The site posed a problem of mixed chemistry: on a largely helical surface, arginines and glutamates lay close to nonpolar side chains and the backbone of a short strand, so a binder had to accommodate both charges and an apolar patch. The target was precorrin-2 dehydrogenase from Halodesulfurarchaeum, possibly a single domain of it, and the binder was a 116-residue nanobody. Structures and binding effects alike were evaluated in silico, not measured.

Target sequence: MIPLFHDFTDRRVVIFGGGAVAARKAALFATEAEVVVPSLAFHERFSEIDCRLHRTQIDGDLAAWYADDAFLVIPATDDAELNDRIAARAAEQGALVNRVDEAGRTITPSVIAGDNLTVGIATGGGSPAVSKYLRQQLEAEFETLDPMVELQSELRERAEDLPSAARREFLWDVLEDDRIHETLEAGKFEQARTLAMEHHP

Starting nanobody: EVQLVESGGGLVQAGGSLRLSCAASGSFNGILTIGWYRQAPGKQRVVVASILNRSIKLYSNSVKGRFTISRDNAKNTVYLQMNSLKPEDTAVYYCWLEDYDDVDYWGQGTQVTVSS

The predicted pose of the binder on its target:
């Protein structure tokens, strides 16, 4: 399994089904993609999600129709046989298929997302406990590393005139400064910037 | 045991503001989604706003532009800043948390009453 991040700008995602799992998937993809959800009924969470709801009964012909020009199809009905047919028809149209009811060739991993940093975790279903443990460790780091991305971006611009090696050394010195980590964790971004500039050659 | 403790409700005039908070504690498998539902008298409970995956903020159309949701991850606390309140915002507001095992947890609710 090889991880990829896709830019979903101007991409269409079709989610078949209107349950809680479908709503969670729609919330994620609607941040970037055009999301269309064909279903007979819709979970109340859809009222906060910016997507197109199409009230309709789903069958294999309709699945093929929606999958035309879809970048990603997510079969998420409560009918496993229907989900199999949706997956098959979507694959025939060349869409990526993300299965929610069984392992497939395309997965949506566990995601930790901040303002600046995104991390996906996947074990291929091998160990939910290891995934949970790793998530807990990473979430603890996220409070400092997410704002550090923003700080590093500013510092790189301020160090634009430095030779490449000096700029890298400056940026790494900032990454390794415990005072800056503590300051960012405390939410004191301006103080962190001041401390970081002490490293500037 | 998982507890969600809401605060900040009350009576306010139309056009006014309130800030709700909800502190989550106990033994849950992380926070996949945390947010707010509301239930007006005689109506079904409906979603107001939520935060998915620590940072993705979602709002129902009825509150978009007026309400702001935020989260303090270190304290496991979610906030709802409610501005430009209208009488139709009158409801019991429930804190809601979905963990990574798809288990839903609910608070006891806090009353918000907006007088005309």
């Amino acid at each position: 399994m090889i991880p990829l991040f896709h830019d979903f700008t101007d991409r269409r995602v079709v989610i078949f089904g209107g349950g809680a799992v479908a709503a969670r998937k729609a919330a994620l993809f609607a941040t970037e993609a055009e999301v269309v959800v064909p279903s007979l009924a819709f979970h109340e969470r859809f009222s906060e999600i910016d997507c197109r709801l199409h009230r309709t009964q789903i069958d294999g012909d309709l699945a093929a129709w929606y999958a035309d020009d879809a970048f990603l199809v997510i079969p998420a009905t409560d009918d496993a046989e229907l989900n199999d047919r949706i997956a098959a028809r979507a694959a025939e149209q060349g869409a990526l298929v993300n299965r929610v009811d069984e392992a497939g060739r395309t997965i949506t991993p566990s995601v930790i997302a901040g303002d600046n940093l995104t991390v996906g975790i996947a074990t291929g279903g091998g160990s939910p406990a290891v995934s949970k443990y790793l998530r807990q460790q990473l979430e603890a780091e996220f409070e400092t590393l997410d704002p550090m991305v923003e700080l590093q971006s500013e510092l790189r611009e301020r160090a634009e005139d430095l030779p490449s090696a000096a700029r890298r050394e400056f940026l790494w010195d900032v990454l390794e400064d415990d005072r800056i980590h503590e300051t960012l964790e405390a939410g004191k971004f301006e103080q962190a910037r001041t401390l970081a500039m002490e490293h500037h050659p | 045991e998982v507890q969600l403790v809401e605060s900040g409700g009350g009576l306010v005039q139309a056009g006014g503001s309130l800030r709700l908070s909800c502190a989550a504690s106990g033994s849950f498998n992380g926070i996949l989604t945390i947010g707010w539902y509301r239930q007006a008298p005689g109506k079904q409970r409906v979603v107001v706003a939520s935060i998915l995956n620590r940072s993705i903020k979602l709002y129902s159309n009825s509150v978009k532009g007026r309400f702001t949701i935020s989260r303090d991850n270190a304290k496991n606390t979610v906030y709802l800043q409610m501005n430009s309140l209208k009488p139709e915002d009158t409801a019991v507001y429930y804190c809601w948390l979905e963990d990574y095992d798809d288990v839903d947890y609910w608070g006891q609710g806090t009353q918000v009453t907006v007088s005309s």

Numbering is sequential along each chain and follows no antibody scheme. Each variant was built on and compared with the template, the best design up to that point. Substituted residues belong to the binder, and their contact partners to the target.

The first substitution, S50Y, replaced a CDR2 serine that hydrogen-bonded to target Glu48. When introduced into this binder, it severely impaired predicted binding. No reliable pose emerged, possibly because a phenol ring could not fit where the small hydroxyl had sat.

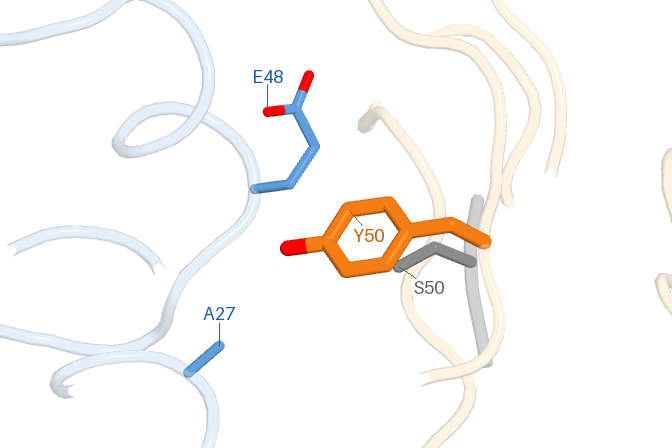
S50Y near target Ala27 and Glu48, with the old side chain gray, the new one orange and target residues blue. Throughout, dashed lines are the polar contacts of just the one model drawn; only those that persist from model to model count as bonds in the text.

N29G, N53L and L58W were made together. Asn29 in CDR1 had rested against target Lys132, while in CDR2 Asn53 had grazed Leu28, Val111 and Ala113, and Leu58 had lain against Glu48. The variant likely ranked far below the template as a binder. Its placement was uncertain, and no single substitution could be blamed.

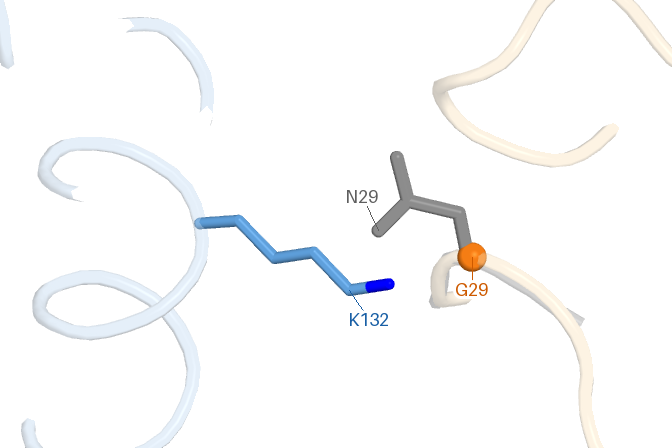
N29G near target Lys132, with the variant laid onto the template's pose.

L58N alone exchanged the leucine against target Glu48 for a small amide. It rendered the binder less potent in the prediction. The complex was not well defined, but the shorter side chain may have covered Glu48 less effectively.

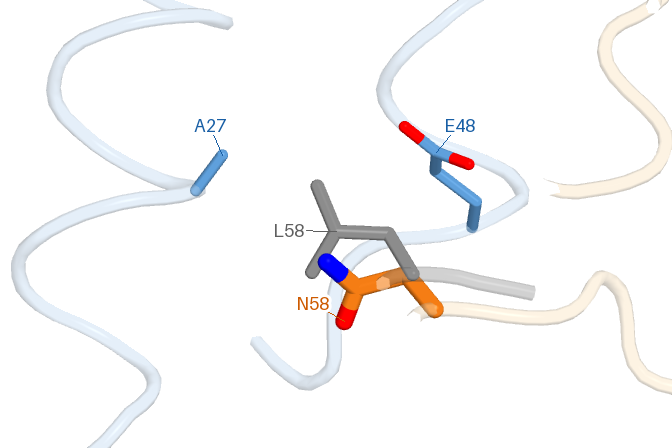
L58N near target Ala27 and Glu48.

N53L was next combined with W96D and D102W in CDR3. Asn53 had made only marginal contact, whereas Trp96 had leaned on target Arg45 and Asp102 had formed a salt bridge with Arg24. Predicted recognition of the target was much poorer, with no dependable pose. Loss of the indole beside Arg45 or added bulk near Arg24 could have been responsible.

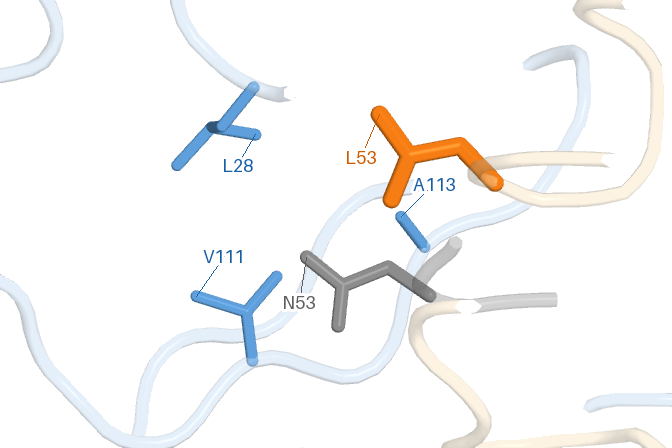
N53L near target Leu28, Val111 and Ala113.

N29S shortened the residue resting on target Lys132. It had essentially no effect on predicted binding and was not retained. Serine kept the contact, suggesting that either small polar residue sufficed.

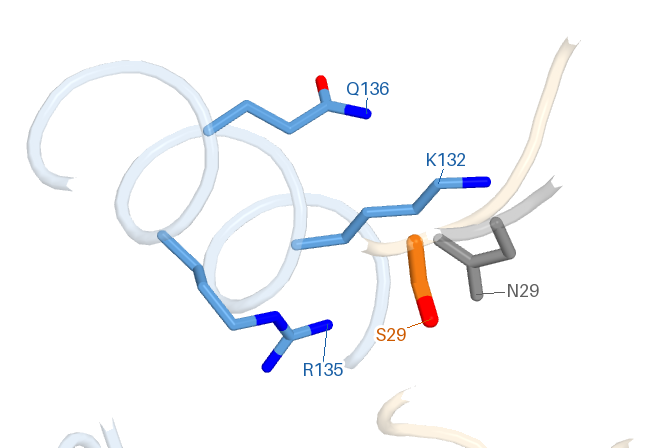
N29S near target Lys132, Arg135 and Gln136.

L52D, R54N and L58R altered CDR2, where Leu52 had covered target Ala27 and Leu28, Arg54 had lain along Phe142 and paired with Glu143, and Leu58 had met Glu48. This binder likely ranked far below the template and could not be placed reliably. A carboxylate on the apolar patch and removal of the salt bridge were both plausible costs.

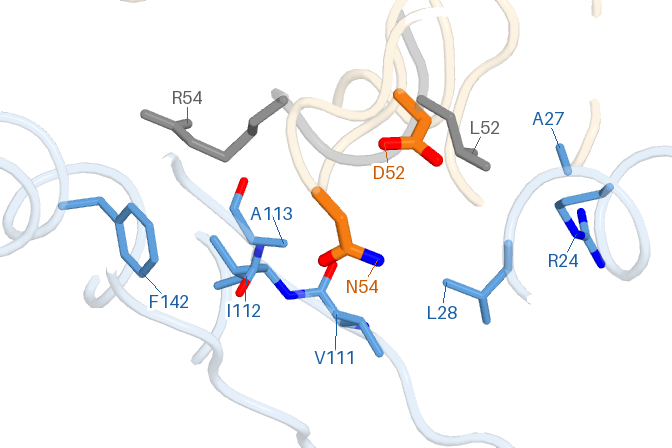
R54N and L52D, laid onto the template's pose, near target Arg24, Ala27, Leu28, Val111, Ile112, Ala113 and Phe142.

R54K, I56M and W96Y were chemically conservative changes to the residues contacting target Phe142 and Glu143, Thr31, and Arg45, respectively. They rendered the modelled binder far less potent and left its pose unresolved. Preserving charge and side-chain class was apparently insufficient, so shape may have mattered at one or more of these positions.

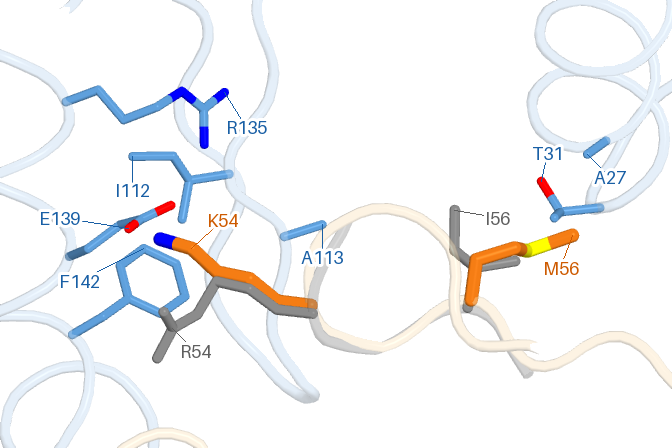
R54K and I56M, laid onto the template's pose, near target Ala27, Thr31, Ile112, Ala113, Arg135, Glu139 and Phe142.

Another variant combined L32F, N53L and L58H. Leu32 in CDR1 had scarcely reached target Arg24, Asn53 had skimmed the apolar patch, and Leu58 had touched Glu48. Predicted recognition was better, and this variant became the template. Phe32 lay against Arg24, Leu53 settled on Val111 and Ala113, and His58 contacted Ala27 and Glu48 while hydrogen-bonding to the Ala27 backbone. Binder Leu52 lost its contact with Leu28. Fuller packing and the new hydrogen bond probably outweighed that loss, although the individual contributions were not separated.

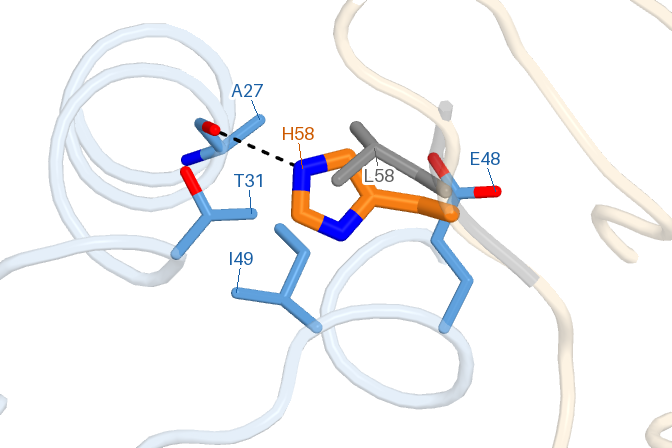
L58H near target Ala27, Thr31, Glu48 and Ile49.

L52S, Y59F and Y100F followed. Leu52 had contacted target Ala27, Tyr59 had brushed Ser47 and Glu48, and Tyr100 had rested on Arg135 with a hydrogen bond to the Val111 backbone. Together they greatly impaired predicted binding, and no credible complex resulted. Reduced apolar surface at position 52 or loss of the Tyr100 hydroxyl may have contributed.

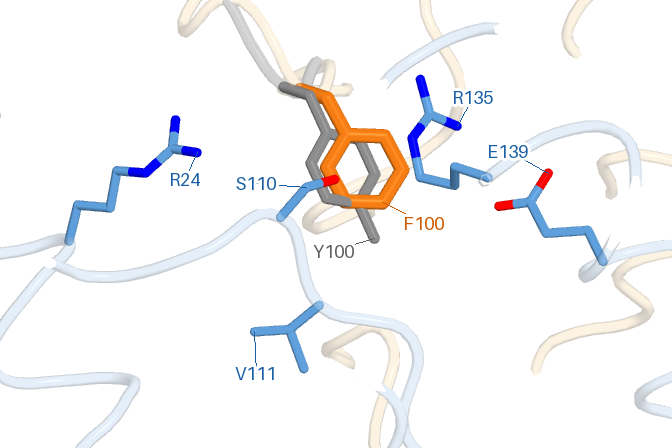
Y100F, laid onto the template's pose, near target Arg24, Ser110, Val111, Arg135 and Glu139.

S55Q lengthened a CDR2 residue that only lightly touched target Ala113, Gly114 and Asp115. The binder likely ranked alongside the template, which was kept. Gln55 packed against Gly114 while binder Leu53 lost contact with Ala113, and the two effects may have cancelled.

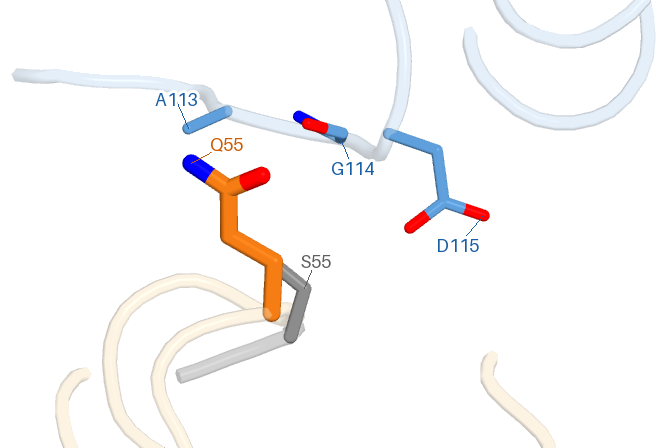
S55Q near target Ala113, Gly114 and Asp115.

F32R, R54T and E98P replaced the ring on target Arg24, the arginine at Phe142 and Glu143, and a CDR3 glutamate bridging Arg24 and Arg45. They rendered the binder far less potent in the calculation, without a trustworthy pose. Removing salt bridges while adding positive charge near Arg24 was a likely cause, and proline may also have distorted the loop.

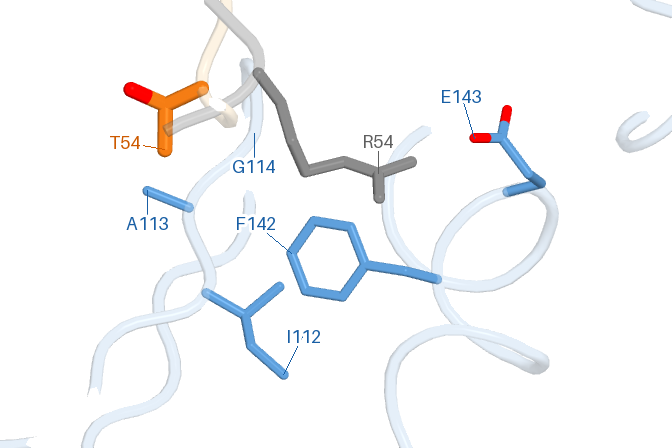
R54T, laid onto the template's pose, near target Ile112, Ala113, Gly114, Phe142 and Glu143.

S50E put an acid in place of the serine bonded to target Glu48. Predicted recognition was much poorer, and the binder had no clear placement. Repulsion from Glu48 was plausible, but taken with S50Y, the result also suggested limited room at this position.

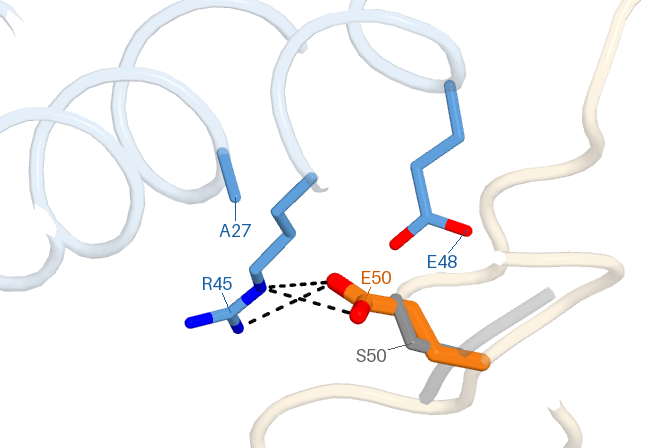
S50E near target Ala27, Arg45 and Glu48.

L53I, R54V and H58L changed the residues engaging target Val111 and Ala113, Phe142 and Glu143, and Ala27 and Glu48, respectively. Their introduction strongly impaired predicted binding. No pose was well supported, but the aliphatic replacements could have kept neither the Glu143 salt bridge nor a side-chain hydrogen bond to Ala27.

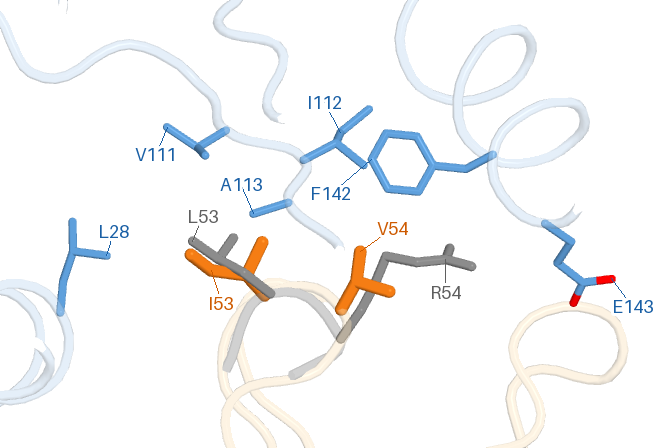
R54V and L53I near target Leu28, Val111, Ile112, Ala113, Phe142 and Glu143.

D99W replaced a CDR3 aspartate that made only glancing contact with target Arg24. The binder likely ranked far below the template, and its pose was indeterminate. So slight a contact did not explain the loss, which may have reflected crowding or altered loop conformation.

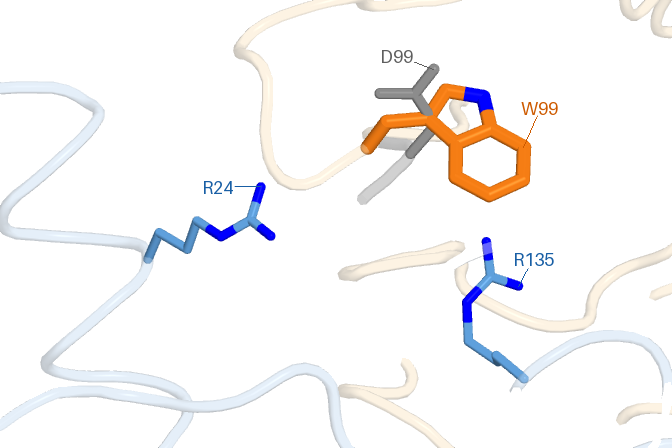
D99W, laid onto the template's pose, near target Arg24 and Arg135.

G30Y, I56W and W96D were then combined. Gly30 had barely reached target Arg135, Ile56 had rested on Thr31, and Trp96 on Arg45. The set rendered the binder far less potent by prediction, with no settled pose. The added rings may have clashed, and as in the earlier W96D variant, a potential ion pair with Arg45 did not rescue the combination.

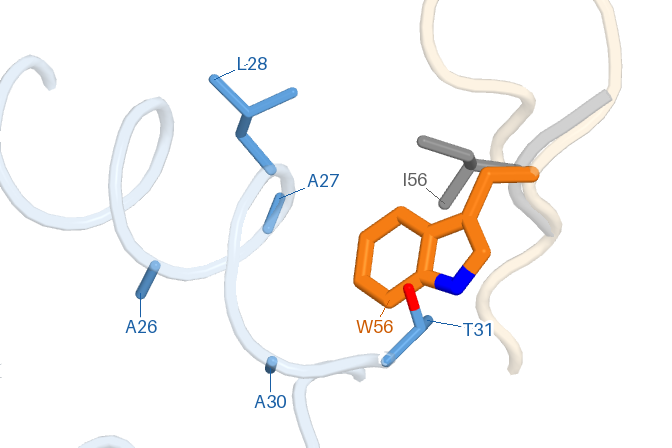
I56W, laid onto the template's pose, near target Ala26, Ala27, Leu28, Ala30 and Thr31.

R54V, I56N and E98Y replaced the arginine paired with target Glu143, the isoleucine on Thr31 and the glutamate paired with Arg24 and Arg45. Predicted recognition was much poorer. The complex could not be modelled with confidence, consistent with the removal of charge pairing on both sides of the site.

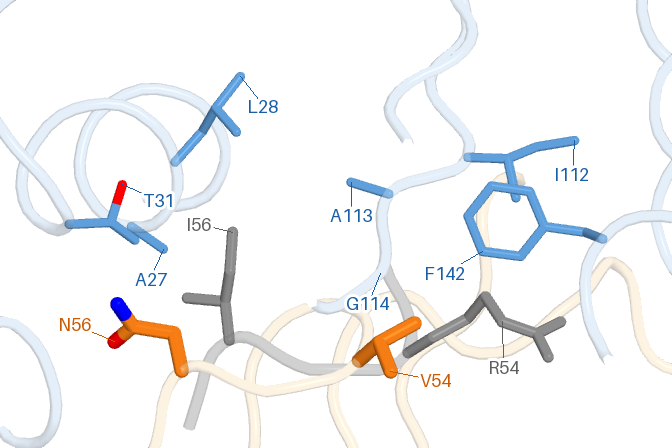
R54V and I56N near target Ala27, Leu28, Thr31, Ile112, Ala113, Gly114 and Phe142.

D102G removed a CDR3 side chain that lay against target Arg24 and formed a salt bridge with it. It improved predicted binding and was carried into the template. Gly102 hardly touched Arg24, but the backbone of binder Tyr100 gained a hydrogen bond to that residue, and binder Thr33 gained one to Arg45. Glycine may have let the loop reseat, while binder Glu98 remained available to balance the arginines.

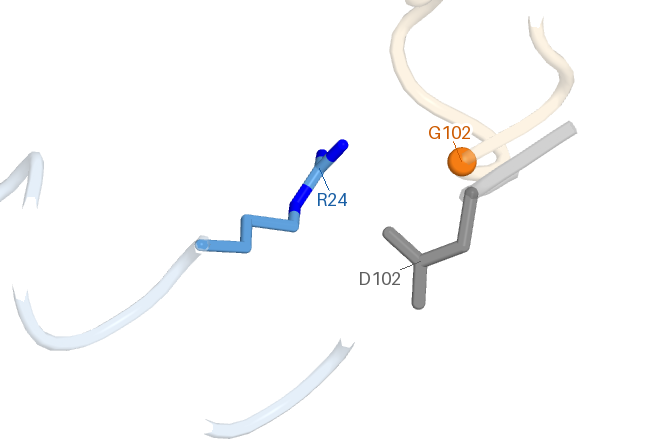
D102G near target Arg24.

L52V shortened the residue lying on target Ala27. The binder likely ranked above the template, and the substitution was adopted. Val52 contacted both Ala27 and Leu28, regaining the contact lost earlier, so its compact branched shape may have fitted the apolar patch more closely.

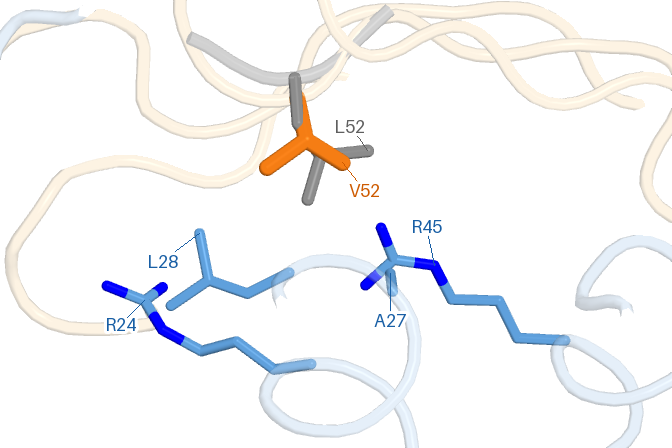
L52V near target Arg24, Ala27, Leu28 and Arg45.

This last variant was the best overall and carried L32F, L52V, N53L, L58H and D102G. It was predicted to bind far better than the starting nanobody, although confidence in the modelled interface was only moderate.

Final nanobody: EVQLVESGGGLVQAGGSLRLSCAASGSFNGIFTIGWYRQAPGKQRVVVASIVLRSIKHYSNSVKGRFTISRDNAKNTVYLQMNSLKPEDTAVYYCWLEDYDGVDYWGQGTQVTVSS

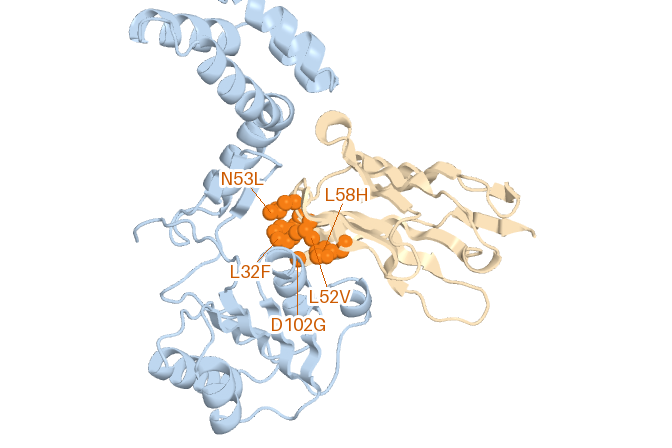
The final complex, with the target pale blue, the binder pale orange and side chains that differ from the start as orange spheres.

Overall, the predictions favored an apolar center flanked by matched charges. In CDR2, Val52 covered target Ala27 and Leu28, Leu53 met Val111, and Ile56 met Thr31. Target Glu48 was best served by a small hydrogen-bonding serine at binder position 50, with His58 alongside reaching the Ala27 backbone. At the flanks, binder Arg54 engaged target Phe142 and Glu143, while binder Glu98 paired with Arg24 and Arg45. Binder aromatics Phe32, Trp96 and Tyr100 lay against target Arg24, Arg45 and Arg135, respectively. Every variant that replaced Arg54, Ile56, Trp96 or Glu98 fared far worse, but these residues were only changed in combinations, so their individual importance remained an inference.

Binder positions 29 and 55 tolerated the polar replacements tested singly, and glycine at 102 was preferred even at the cost of a salt bridge. The predictions argued against bulk or negative charge at position 50, asparagine at 58 and tryptophan at 99, and, less directly, against polar residues at 52 or loss of the charges at 54 and 98.